Researcher: The target is a protease inhibitor from a flowering plant, and the binder is an antibody Fv.

Target: MSTECPRKNSWPELTGTNGDYAAVVIERENPTVNAAVILDGSPVTADFRCDRVRVFVDGNRIVVKTPKSG

Starting design: VH: QVQLVQSGAEVKKPGASVKVSCKASGYTSTGPFLHWVRQAPGQGLEYMGWILPSSGQTNYAQKFQGRVTMTRDTSISTVYMEVRRLRSDDTAVYYCATFETQDDVWGQGTLVTVSS VL: DIVMTQSPSSLSASVGDRVTITCRASQNIFDVLHWYQHEPGKAPKLLIYAASRLAGGVTSRFSGSGSGTDFTLTISTLQPEDFATYYCLQLLGATKTFGGGTKVDIK

This is the structural model for those sequences.
């Protein structure tokens, strides 16, 4: 059985968008997750959660990785 | 300090292709987006697209979709931007840039002249 | 692509004048807009980021305002070095978009 999260769990279309906007879109499209904007390269926990989406951004807050549940 | 150094000016015929390089120094491999912007004579700045060197992912402005290809060589911290099927109205100065927090780094610009 | 409509396309002004330049976005871009100054032969220079925040090393004669779809760049007291072309840039979408530019010429 996969560890697939329910509902939409990946947002490849948000790469290159503004991270704060992306977080709003993510929570609107899946109201069961919390999206947090994180500067890419910051230390993060290695655990996996279906109710969390980390939105990794560069210094100009542009999304650098596909946001996804984990 | 990040610097962006572009390849030299080029003269091309209509229908040819041009490939402009942008080498980053002072920062490496997992760096920010590299954006490409051009300015034709007497015209405004025109956004072309970006490449994310860490993954090779690209995004192209609608006007350039299908004619522009961006690639990277992370071993030499260099990205390339290629415009195919050149027309006279592709004559422009082409810039690569990174958008940093509260500041930017821009390449020196590369003049591409397309003439018969 | 998000369209940015910038006005005026050009203006003539004298040293000491107050200059106002506007940009309108085709959709809500919140405050995700930068203003640039561009002189021929040089790379564009960031003046204002996030609609209203002054970039490092930029004189306070420049200010930005607005949010949503309507944005303004103001030069309070035009100086000789301010004769250039000015651009807005939206960064909300994956594809970034410049306004058409405003050339500020000596009157």
């Amino acid at each position: 059985m996969s560890t697939e999260c329910p509902r939409k769990n990946s947002w490849p279309e948000l790469t290159g968008t503004n991270g704060d906007y992306a977080a709003v879109v993510i929570e609107r499209e899946n109201p069961t997750v919390n999206a947090a904007v994180i500067l890419d390269g910051s230390p993060v926990t290695a655990d996996f959660r279906c109710d969390r989406v980390r939105v990794f951004v560069d210094g100009n807050r542009i999304v650098v990785k596909t946001p996804k549940s984990g | 300090q990040v610097q962006l150094v572009q390849s030299g000016a080029e003269v091309k015929k209509p229908g040819a292709s041009v490939k402009v390089s942008c080498k980053a120094s002072g920062y490496t491999s997992t760096g920010p987006f590299l954006h490409w912007v051009r300015q034709a004579p007497g015209q405004g700045l025109e956004y072309m697209g970006w490449i994310l060197p860490s993954s090779g992912q690209t995004n192209y402005a609608q006007k350039f979709q299908g004619r522009v290809t961006m690639t990277r060589d992370t071993s030499i911290s260099t990205v390339y931007m290629e415009v195919r099927r050149l027309r006279s109205d592709d004559t422009a100065v082409y810039y690569c840039a990174t958008f940093e927090t509260q500041d930017d780094v821009w390449g020196q610009g590369t003049l591409v002249t397309v003439s018969s | 692509d998000i369209v940015m409509t910038q006005s005026p396309s050009s203006l003539s002004a004298s040293v000491g004048d107050r200059v106002t330049i506007t940009c309108r976005a085709s959709q809500n871009i919140f405050d995700v807009l930068h203003w640039y100054q561009h002189e021929p032969g040089k790379a564009p220079k960031l003046l204002i980021y996030a609609a209203s925040r002054l970039a490092g090393g930029v004189t306070s004669r420049f200010s930005g305002s607005g949010s949503g779809t309507d944005f303004t760049l103001t030069i309070s007291t035009l100086q000789p070095e301010d004769f250039a072309t000015y651009y807005c840039l939206q960064l909300l979408g994956a594809t970034k978009t410049f306004g058409g530019g405003t050339k500020v010429d000596i009157k």

Where is the site?

Modeller: Numbering sequentially along each chain, it spans target loop residues T15 to N18, N60 and V64, strand residues D58, I62 and V63, and helical residues P12, E13, D20, Y21 and V24. Every structure and outcome here is a computed prediction, with no binding measurements behind it.

Researcher: The first candidate has three swaps in light CDR3: L to F at position 92, A to P at 94 and K to N at 96. What happens?

Modeller: The modelled interface deteriorates sharply, leaving no reliable pose. In the starting design, light L92 shares a backbone hydrogen bond with target N18 and rests against Y21, light A94 grazes T15 to T17, and light K96 bonds to the G16 backbone. Asparagine may be too short for that bond, and proline may distort the loop, but their effects cannot be separated.

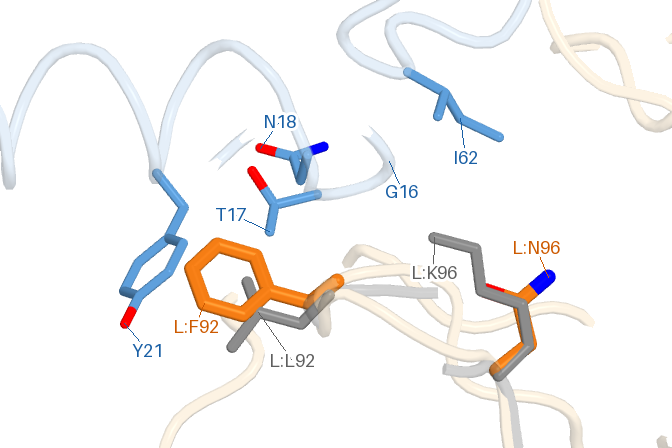
Light L92F and K96N overlaid on the earlier pose near target G16, N18 and Y21, with old side chains gray, new ones orange and target residues blue. Only one of the repeated predictions is pictured each time, with dashes for its possible hydrogen bonds; the text counts only contacts that most of the models share.

Researcher: What about F to W at heavy 99, H to L at light 34 and L to R at light 92?

Modeller: The modelled interface deteriorates badly, with no dependable placement. Heavy F99, in CDR3, lies against target N60, and light H34, in CDR1, hydrogen-bonds to it. Leucine cannot make that bond and tryptophan needs more room, so disruption around N60 is plausible. Arginine at light 92 could also contribute.

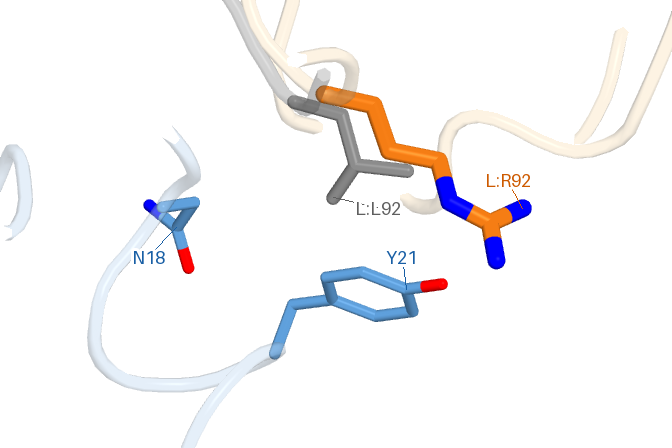
Light L92R overlaid on the earlier pose beside target N18 and Y21.

Researcher: And L to K at light 91 with G to R at light 93?

Modeller: The modelled interface holds about level, so the starting design remains the baseline. Light G93 only brushes target G16 and T17, whereas arginine lies against Y21 and hydrogen-bonds to it. Light L92 adds packing with N18, and light 91 stays marginal, losing its faint touch on I62. Extra contacts need not bring a net gain.

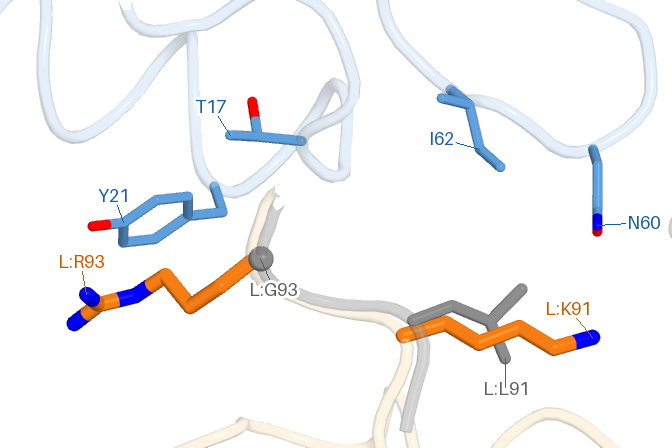
Light G93R and L91K with target T17, Y21, N60 and I62.

Researcher: In the heavy chain, L to R at position 52 and F to V at 99?

Modeller: A large deterioration of the modelled interface follows, and the pose becomes uncertain. Heavy L52, in CDR2, normally meets target V64, a nonpolar contact that a charged side chain probably suits less. Valine at heavy 99 offers target N60 much less surface than phenylalanine. Either could be responsible.

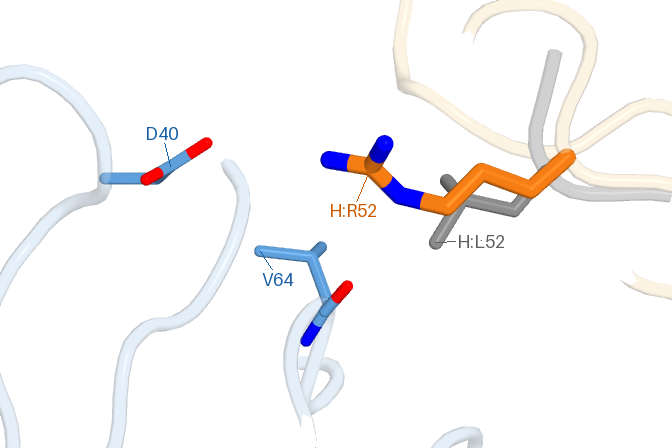
Heavy L52R with target D40 and V64.

Researcher: Take Q to N at heavy 102 and G to D at light 93, both in CDR3 loops.

Modeller: The modelled interface improves, and this candidate becomes the baseline. The contacts do not explain why. Heavy 102 has no lasting target contact before or after, and light D93 skims target G16 and T17 just as glycine does. Replacing a flexible glycine might steady the loop, but neither swap is isolated.

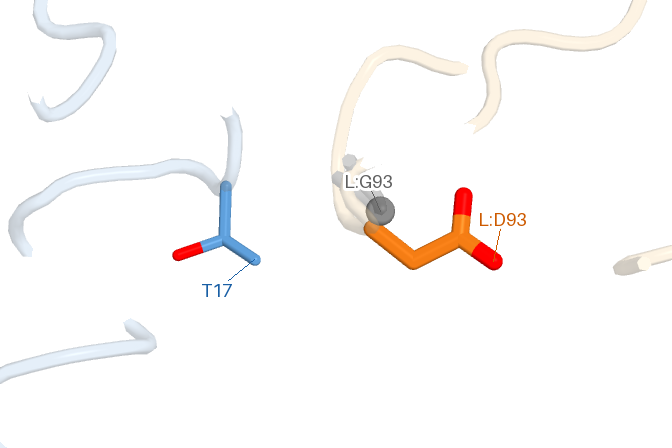
Light G93D beside target T17.

Researcher: How do V to M at light 32 and L to V at light 92 fare?

Modeller: The modelled interface deteriorates, though a pose survives. Light 32, in CDR1, sits against target N18 as either residue. Light V92 keeps the N18 backbone bond and Y21 contact while adding packing with N18, and heavy T101 gains a backbone bond to target N60. These contacts leave the setback unexplained, and the baseline stands.

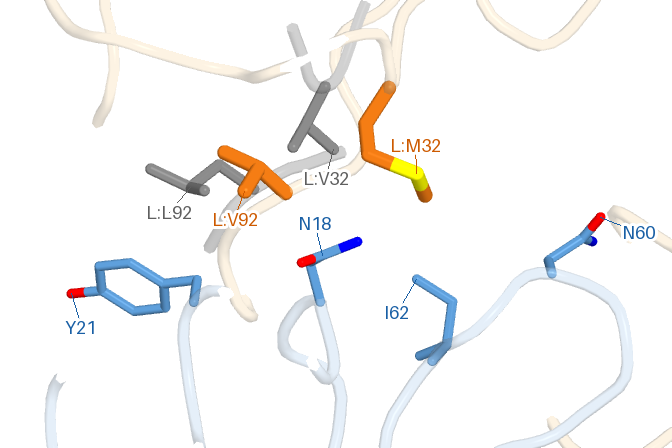
Light L92V and V32M with target N18, Y21, N60 and I62.

Researcher: What does W to L at heavy 50 do alone?

Modeller: It makes the modelled interface deteriorate severely, with no convincing pose. Heavy W50, in CDR2, covers target T15 and G16. Glycine has no side chain, so a broad ring can lie close against the backbone there. Leucine probably cannot supply that flat surface.

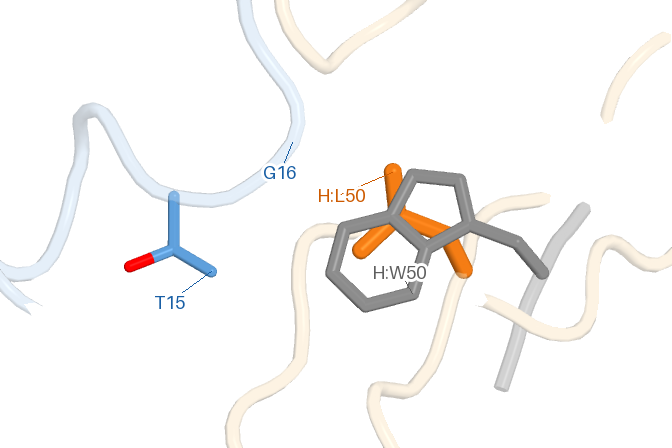
Heavy W50L with target T15 and G16.

Researcher: And L to N at light 91 alone?

Modeller: The modelled interface deteriorates steeply and no trustworthy pose emerges. Light L91 makes only glancing contact with target N18, N60 and I62, which hardly accounts for so large an effect. In this baseline, it may help support the shape of its own loop.

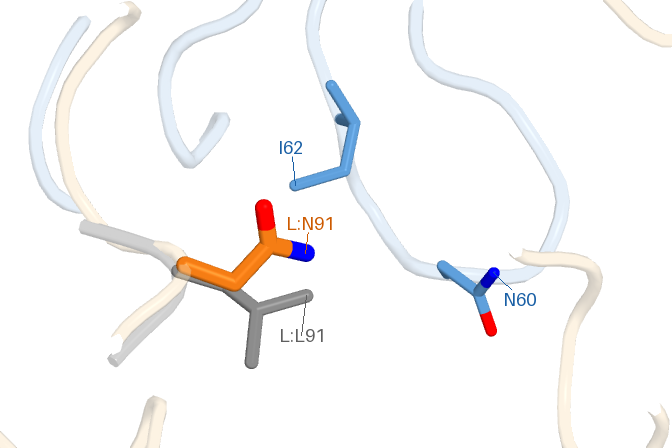
Light L91N near target N60 and I62.

Researcher: What comes of A to N at light 94?

Modeller: The modelled interface is essentially unchanged in quality. Where alanine just grazes target T15 to T17, asparagine hydrogen-bonds to the backbone of E13 and T15 and settles against G16. Light D93 also reaches target Y21, and heavy T101 makes a backbone bond to N60. An amide suits exposed backbone, but the cost of displacing water may offset the gain. The swap is not kept.

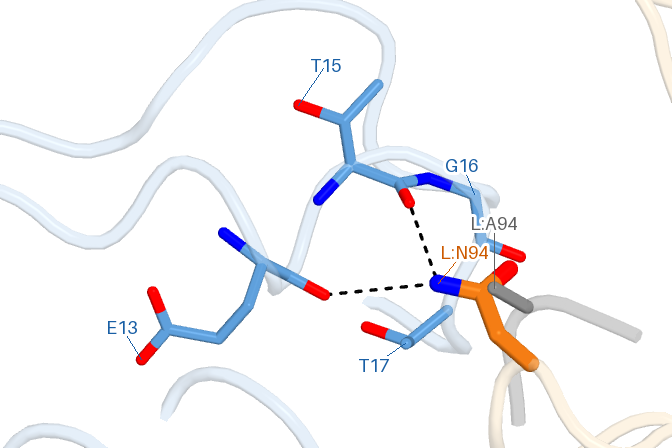
Light A94N with target E13, T15, G16 and T17.

Researcher: Consider F to Y at heavy 33, T to N at heavy 101 and A to Q at light 94.

Modeller: Here the modelled interface deteriorates greatly, and the placement is unreliable. Heavy F33, in CDR1, nestles against target G16, I62, V63 and V64, while heavy T101 and light A94 make only faint contacts. Tyrosine's hydroxyl may fit poorly in that largely nonpolar patch, although the other swaps cannot be cleared.

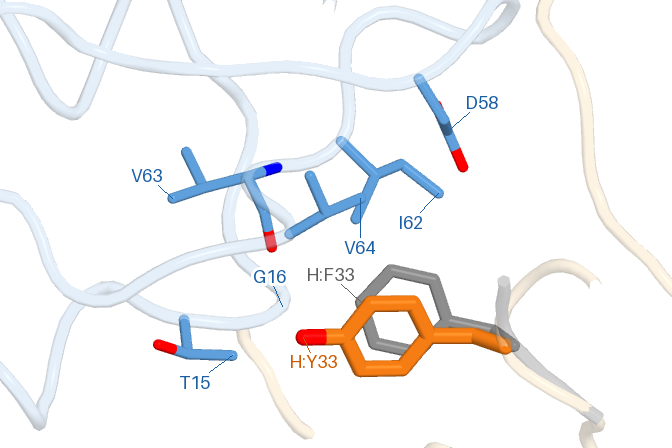
Heavy F33Y overlaid on the earlier pose near target G16, I62, V63 and V64.

Researcher: What about P to F at heavy 32, L to E at heavy 52 and F to Y at light 30?

Modeller: The modelled interface deteriorates drastically, without a credible pose. In the baseline, heavy P32 touches target D58, heavy L52 meets V64, and light F30 brushes Y21. Losing proline could reshape heavy CDR1. This is also another charged replacement for heavy L52, consistent with a nonpolar preference there, though both come with other swaps.

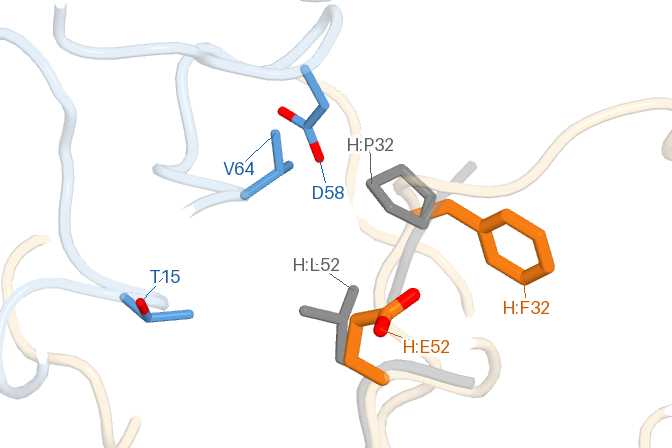
Heavy L52E and P32F overlaid on the earlier pose with target T15, D58 and V64.

Researcher: Now T to N at heavy 101, L to V at light 92 and A to N at light 94?

Modeller: Together they improve the modelled interface, and all three enter the baseline. Heavy 101 goes from skimming target G59 and N60 to lying against N60 with a backbone hydrogen bond, and heavy E100 bonds to N60 too. Light V92 preserves the N18 backbone bond and Y21 contact, and light D93 joins it on Y21. Light N94 again engages the E13 and T15 backbone and G16. That swap is neutral alone, so the gain seems to need one or both partners.

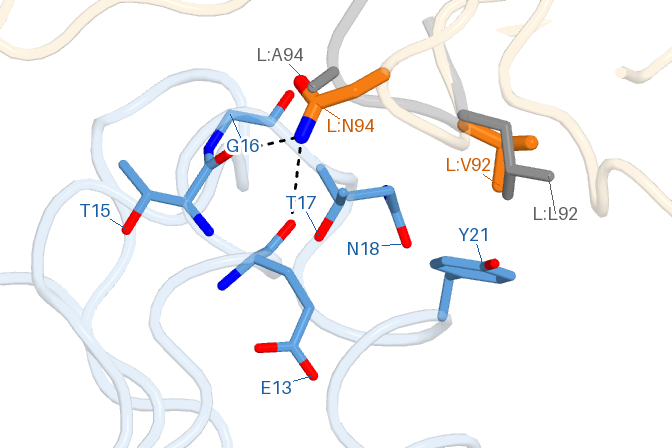
Light A94N and L92V with target E13, T15 to N18, and Y21.

Researcher: From there, F to Y at heavy 33 and N to Y at light 94?

Modeller: The modelled interface deteriorates heavily, leaving the pose unresolved. Heavy F33 now contacts target T15, G16, I62 and V64, and an added hydroxyl is again suspect. However, tyrosine at light 94 also replaces the amide bonded to the target backbone with a bulky ring, so the blame remains open.

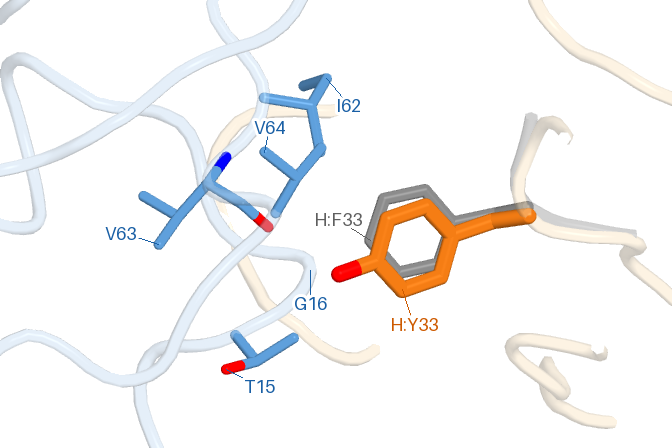
Heavy F33Y overlaid on the earlier pose with target T15, G16, I62, V63 and V64.

Researcher: And in the light chain, V to N at position 32 with N to P at 94?

Modeller: That brings a major deterioration of the modelled interface, with no settled pose. Proline cannot donate the hydrogen bonds that light N94 offers the target E13 and T15 backbone, and it constrains the loop. Asparagine at light 32 may also disturb the packing that valine provides against target N18.

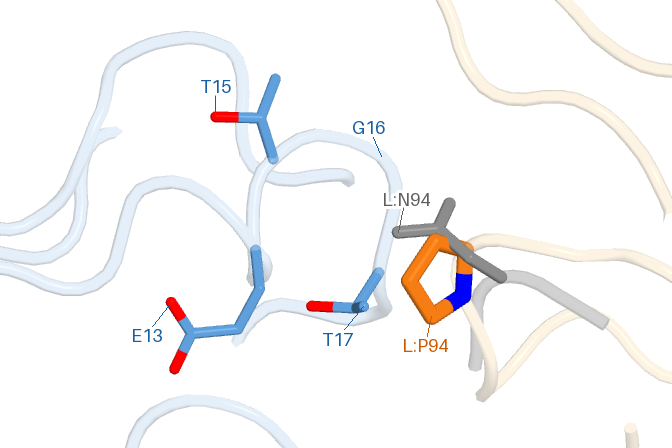
Light N94P with target E13, T15, G16 and T17.

Researcher: What does L to N at light 91 do on the current baseline?

Modeller: The modelled interface improves, and the swap is kept. Both residues only graze target N18 and I62, so contacts give no explanation. The same swap is very damaging before heavy N101, light V92 and light N94 are present, suggesting that its effect depends on the surrounding loops.

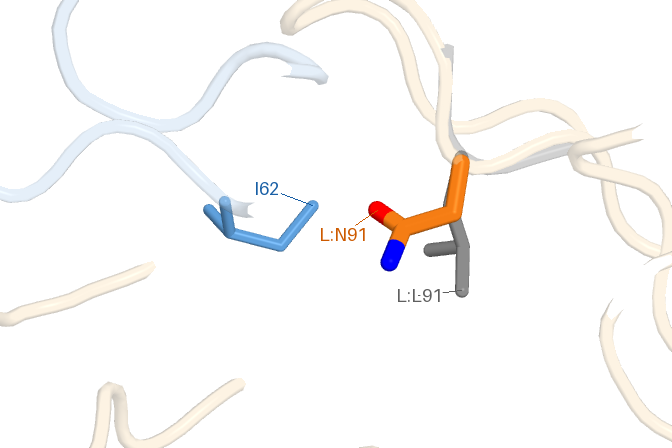
Light L91N beside target I62.

Researcher: Which design is best overall?

Modeller: That last candidate, carrying heavy T101N and Q102N with light L91N, L92V, G93D and A94N. Its modelled interface improves greatly over the start, though confidence in it is only moderate.

Final design: VH: QVQLVQSGAEVKKPGASVKVSCKASGYTSTGPFLHWVRQAPGQGLEYMGWILPSSGQTNYAQKFQGRVTMTRDTSISTVYMEVRRLRSDDTAVYYCATFENNDDVWGQGTLVTVSS VL: DIVMTQSPSSLSASVGDRVTITCRASQNIFDVLHWYQHEPGKAPKLLIYAASRLAGGVTSRFSGSGSGTDFTLTISTLQPEDFATYYCLQNVDNTKTFGGGTKVDIK

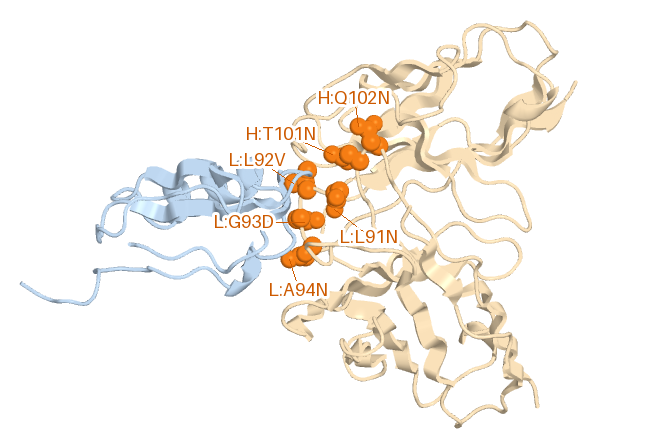
The final complex, with the target pale blue, the binder pale orange and side chains that differ from the start as orange spheres.

Researcher: So what does this target want from a binder?

Modeller: The predictions favor aromatic cover for target T15 and G16 from heavy W50 and F33, with the phenylalanine also reaching I62 and V64 and heavy Q57 flanking T15. They favor hydrogen bonds to the target backbone from light N94 and K96. Around target N18 and Y21, they favor compact valines at light 32 and 92, the latter bonding through its backbone, alongside light F30 and D93. Target N60 takes polar partners in heavy E100 and N101, although E100 sits near the like charge of target D58.

The clearest thing to avoid is leucine in place of heavy W50. Tyrosine at heavy 33, charge at heavy 52, replacements for heavy F99 and proline at light 94 also look unfavorable, but only on evidence from combined swaps. Asparagine at light 91 is favored only with the later loop changes in place.